# Reshaping a minibinder against integration host factor subunit beta

The surface covered by this binder was mostly helical, with small nonpolar side chains lying among charged ones, bordered by a short loop and a stretch of strand. It belonged to integration host factor subunit beta from Bacteroidaceae, and the binder was a 63-residue protein that laid two helices against it.

Target sequence: MRKEELIKQVAESTGIAICEVRTVIEAALKETVDAVANGKTLYIRGFGTLSPKHYKRKVARNIHKNETIVIAEHYTPHFKPAKSFKNRTKNL

Starting binder: SKTEVTQILIDITETTIPIIEELIKSAKKSGSKNAKKAAKKLEKKLKKLKKLLKKFKKILKNS

Folding the sequences together gives this model.
């Protein structure tokens, strides 16, 4: 499913104009990326939590090739689903 | 359901508004010419979102 398909489905479900739905969804997505990229945490009821997650530097060894793999310290966007969300997907 | 999806739009909009308000505050504190231009664009977006939020809440109340 692409963003435009989601926007259309939300508009059909609510009776709200497509352009108004798009305005909210696109603003929310852009501002969410910007906020998490600046170290913020977002709590969205019924959906989940979006936050930066820290990963330490890690050194691993490929014994078969006798090579060392270094994974640099970094941050990655992390999503923690709400319980209600997890429950809806549990038995797929 | 229509009511559940409308409530989700309200929640999304209410989450987004304070993020934009904080960005405007930071831009005004900077005071640079570029920051003032960014603040004006953000203020237009904020005004539109607040108007939509009122509209969505009215739709939910009447449903």

All structures and binding changes were computed, with nothing measured in the lab. Each candidate added swaps to the incumbent, the best design up to that point. Target residues are labelled as such; all others are the binder's.

## 1. T6->I/K45->L/L49->F

With T6->I/K45->L/L49->F present, the binder's predicted hold loosened. K45 had formed a salt bridge with target E31, L49 had rested on target V24 and A27, and T6 had grazed target T14. Leucine could not keep the bridge, and phenylalanine may have been too bulky, but the candidate could not be placed reliably enough to tell.

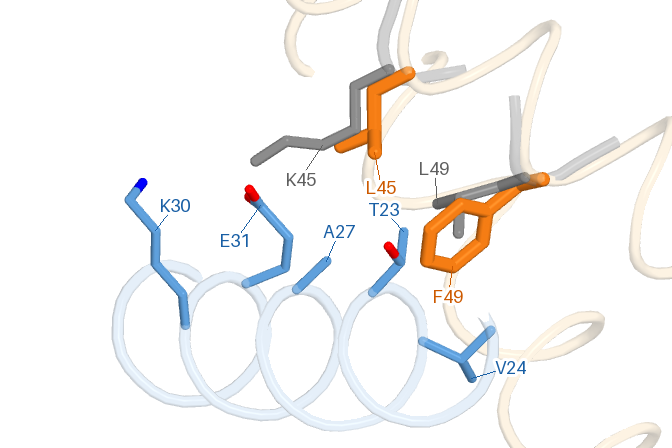
L49->F and K45->L near target V24, A27 and E31, with old side chains gray, new ones orange and target residues blue. In every panel, a dashed line is a polar contact in that particular model; the text follows the consensus of the predictions, so the two can differ.

## 2. K2->P/T6->A

Due to K2->P/T6->A, the modelled interaction was severely undermined. Both original residues sat early in helix 1, beside target T14. The shorter replacements may have covered it poorly, although no dependable complex emerged to show this.

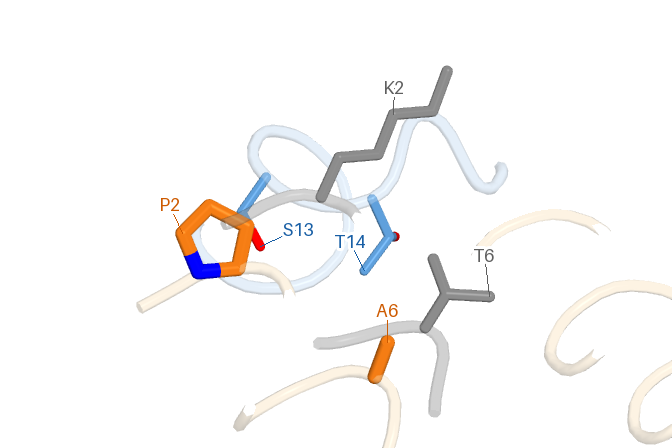
K2->P and T6->A beside target S13 and T14.

## 3. L23->F/K55->R

L23->F/K55->R rendered the binder stickier in the prediction. On helix 1, L23 had only brushed target E31, whereas the larger F23 lay against target D34. On helix 2, R55 kept the salt bridge to target E20 but lost lysine's packing there. The ring's reach was a plausible benefit, though the swaps were not separated. This candidate became the incumbent.

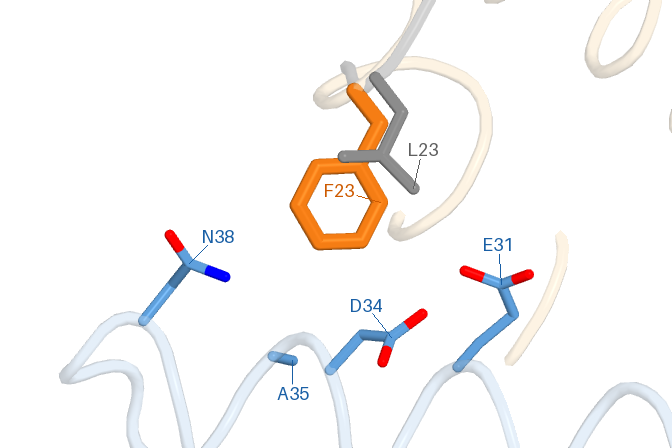
L23->F among target E31, D34, A35 and N38.

## 4. D11->E/L52->V

Under D11->E/L52->V, predicted affinity moved downward. L52, on helix 2, had spanned target E20 and T23, but valine reached only target E20. E11 gained just a glancing touch on target R45. Valine's shorter reach and weaker helix preference may have outweighed that.

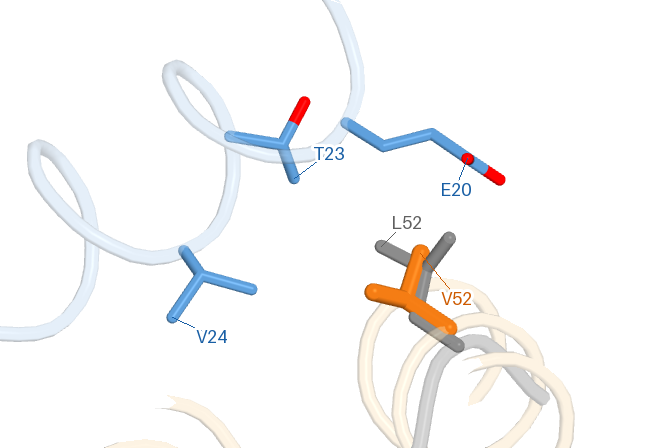
L52->V opposite target E20, T23 and V24.

## 5. L9->Y/T16->R

Once L9->Y/T16->R was in place, the computed hold loosened sharply. Along helix 1, L9 had met target V10, and T16 had nestled against target A27, A28 and E31. The new binding arrangement was uncertain, but such close seats probably left little room for large side chains with polar ends.

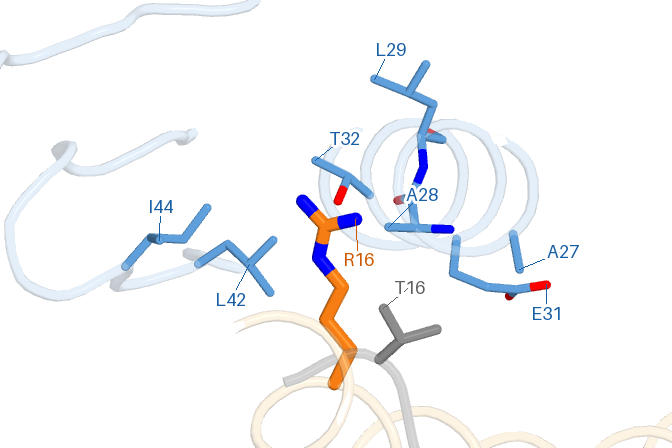
T16->R, laid onto the incumbent's pose, near target A27, A28 and E31.

## 6. K2->I/T6->L/R55->H

K2->I/T6->L/R55->H greatly undermined the predicted interaction. K2 had leaned on target T14, T6 had skimmed target T14 and I16, and R55 had paired with target E20. Histidine, shorter and mostly uncharged, was unlikely to preserve that pairing. Without a trustworthy structure, the loss could not be traced to one swap.

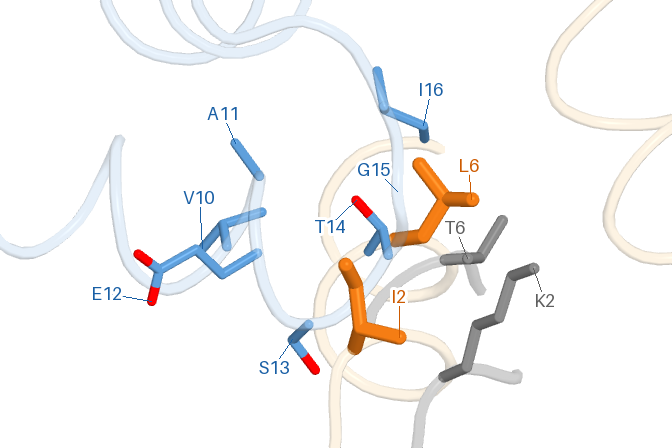
K2->I and T6->L, overlaid on the incumbent's pose, near target S13, T14 and I16.

## 7. K2->L/L9->H/L42->H

K2->L/L9->H/L42->H left the modelled binder far less sticky. The swaps altered contacts with target T14, V10 and, marginally, E31, and no convincing docked arrangement resulted. As in candidate 5, a polar ring replaced L9, suggesting that target V10 preferred an aliphatic partner, though both tests included other swaps.

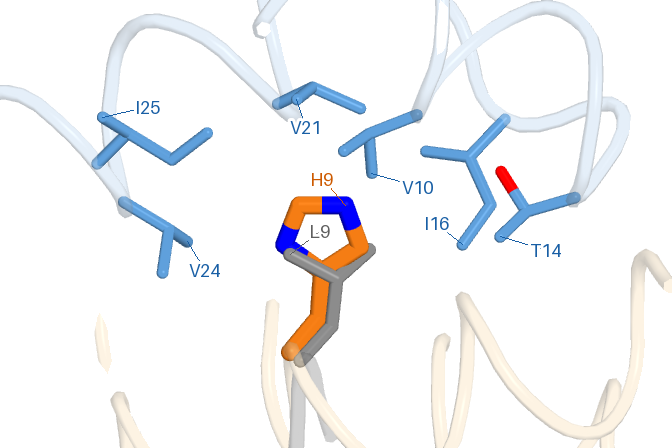
L9->H, superimposed on the incumbent's pose, near target V10, I16, V21 and V24.

## 8. D11->M/L52->Y

Under D11->M/L52->Y, computed affinity moved upward. D11 had lacked a steady partner, while the flexible, nonpolar M11 reached target I44 on the strand. Y52 kept leucine's contacts with target E20 and T23, and both R55 and F56 gained packing against target E20. Either end of the interface could have supplied the gain, and both swaps were carried forward.

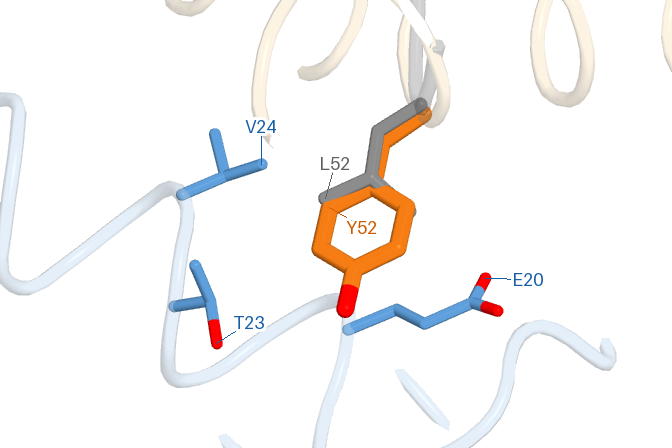
L52->Y facing target E20, T23 and V24.

## 9. Y52->W/F56->H

With Y52->W/F56->H present, the expected hold slackened greatly. Y52 had covered target E20 and T23, and F56 had covered target I16, E20 and V24. Histidine may have been too polar for this patch, or tryptophan too large; the candidate's placement was too doubtful to decide.

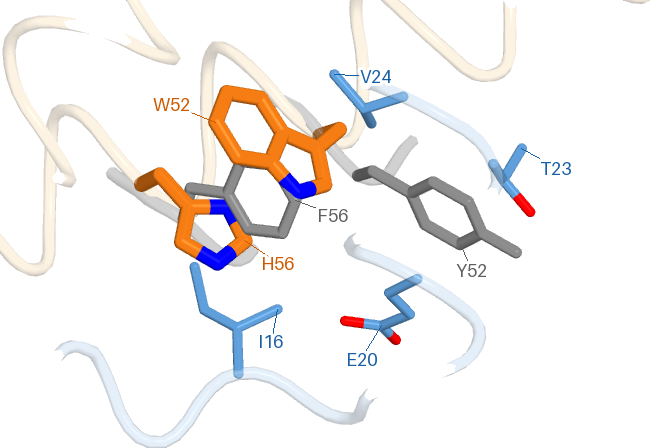
Y52->W and F56->H near target I16, E20, T23 and V24.

## 10. V5->A/F23->L

Owing to V5->A/F23->L, the computed interaction was badly undermined. A5 still met target S13 and T14 but fell short of target V10. Restoring L23 traded packing against target D34 and A35 for a faint touch on target E31. Trimming contacts at both ends of helix 1 probably explained the drop.

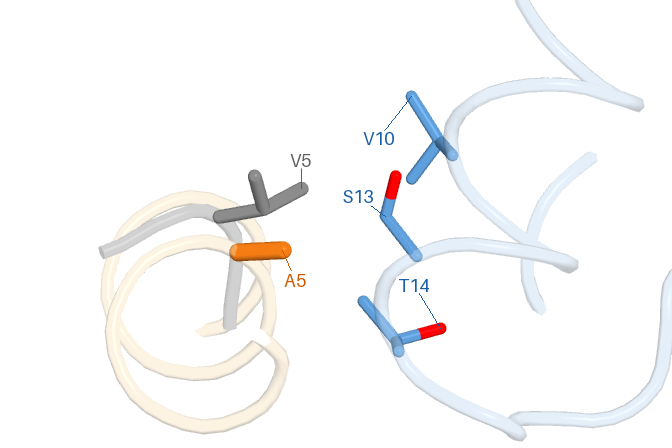
V5->A beside target V10, S13 and T14.

## 11. K45->G/I59->L

K45->G/I59->L rendered the binder much less sticky in the prediction. Glycine removed a close approach to the like-charged target K30, but also the salt bridge to target E31. L59 stayed against target I16, while F56 lost contact with target E20. Besides costing the bridge, flexible glycine may have destabilized helix 2.

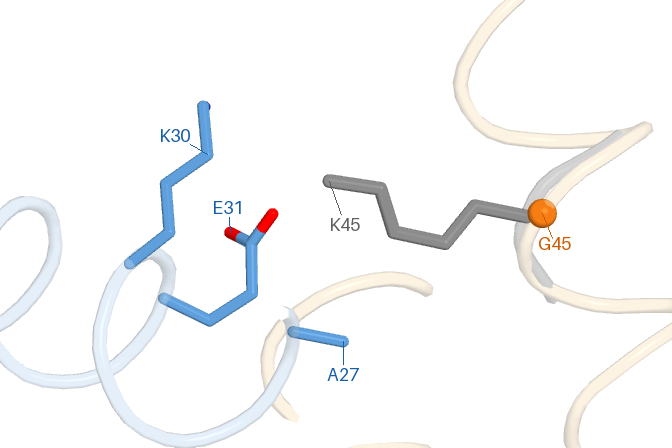
K45->G opposite target A27, K30 and E31.

## 12. T6->I/L42->R/I59->K

Under T6->I/L42->R/I59->K, predicted affinity climbed steeply. Where L42 had hardly reached target E31, R42 bridged to both target E31 and D34, despite the nearby positive charge of target K30. K45 gave up its own bridge, left the vicinity of target K30 and settled against target A27.

I6 made fuller contact with target T14, and K59 met target G15 as well as I16, although V5 lost target S13. The double bridge was an attractive explanation, but no swap was tested alone. This candidate became the incumbent, carrying the same T6->I that had been discarded with candidate 1.

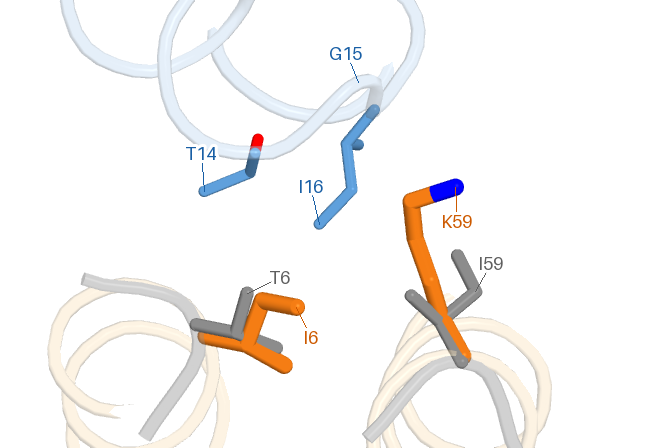
I59->K and T6->I around target T14, G15 and I16.

## 13. K2->T/F23->V

With K2->T/F23->V in place, the modelled hold loosened. T2 exchanged packing against target T14 for a hydrogen bond to the backbone of target S13. V23 lost target D34 and A35 and merely grazed target E31, as leucine had. The new bond apparently did not repay the lost packing.

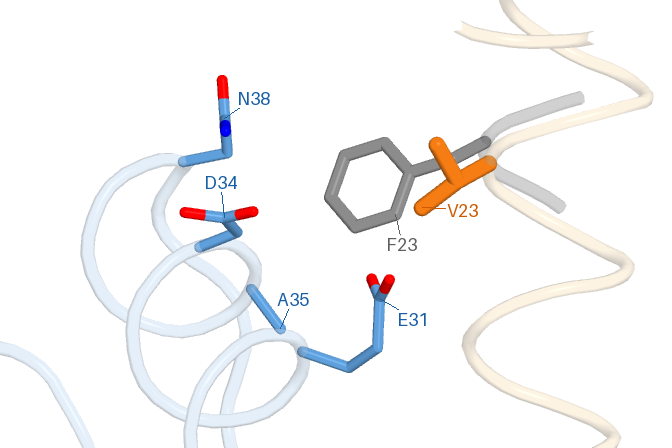
F23->V near target E31, D34, A35 and N38.

## 14. I20->K/R42->N

Due to I20->K/R42->N, the predicted interaction was heavily undermined. K20 added a salt bridge to target E31, but the short, neutral N42 lost those to target E31 and D34. F23 also parted from target D34 and A35, and K45 from target A27, while Y52 gained target V24. A bridge from helix 1 seemed a poor substitute for the arrangement around R42.

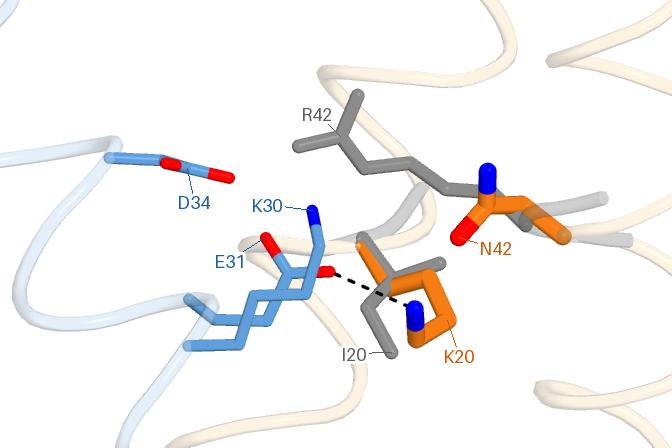
R42->N and I20->K near target K30, E31 and D34.

## 15. M11->D/K59->A

M11->D/K59->A made the modelled binder less sticky. Position 11 let go of target I44, and position 59 of target G15 and I16. Neither short replacement found a lasting partner, suggesting that these outlying contacts needed longer side chains.

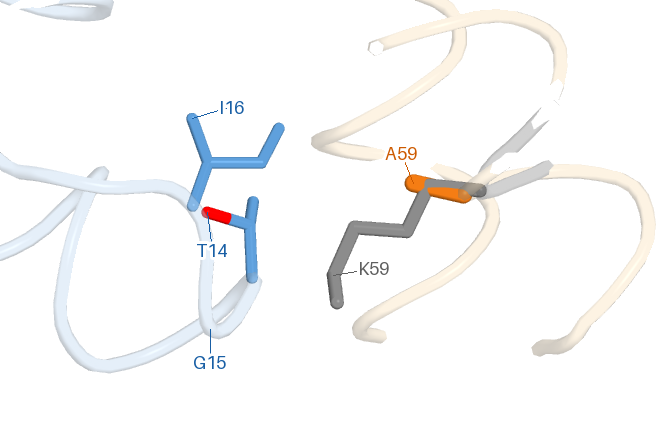
K59->A beside target T14, G15 and I16.

## 16. F23->Y/K45->E/L49->M

Under F23->Y/K45->E/L49->M, computed affinity fell steeply. Y23 kept no stable contact, despite adding only a hydroxyl. E45 still met target A27 but brought negative charge close to target E31. M49 kept target V24 and A27 while losing target T23, and Y52 gained target V24. Repulsion and lost packing probably both contributed.

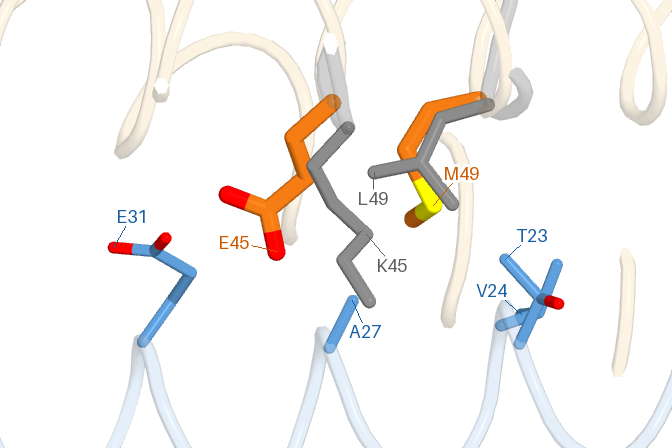
L49->M and K45->E facing target T23, V24, A27 and E31.

## The resulting design and what the target wanted

Candidate 12 was the best overall, with far stronger predicted binding than the start and a confidently modelled interface. It carried T6->I/D11->M/L23->F/L42->R/L52->Y/K55->R/I59->K.

Final binder: SKTEVIQILIMITETTIPIIEEFIKSAKKSGSKNAKKAAKKREKKLKKLKKYLKRFKKKLKNS

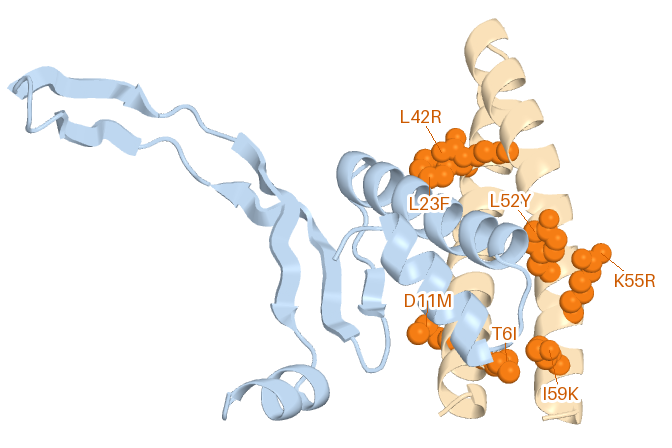
The final complex, with the target pale blue, the binder pale orange and side chains that differ from the start as orange spheres.

The predictions favored a largely nonpolar core: aliphatic V5, I6 and L9 around target V10 and T14, compact T16 against target A27 and A28, and L49 and F56 over target V24. Around it, they favored side chains with reach: M11 to target I44, F23 to target D34 and A35, Y52 across target E20 and T23, and K59 to the target loop. Positive charge suited the acidic patches, with R42 at target E31 and D34, and R55 at target E20.

Because swaps always came in groups, each preference remained an inference. With that caution, the predictions argued against shortening positions 5, 52 or 59, replacing K2 or F23, putting polar rings at 9 or 56, crowding 16, removing the charge at 42, and placing glycine or an acid at 45.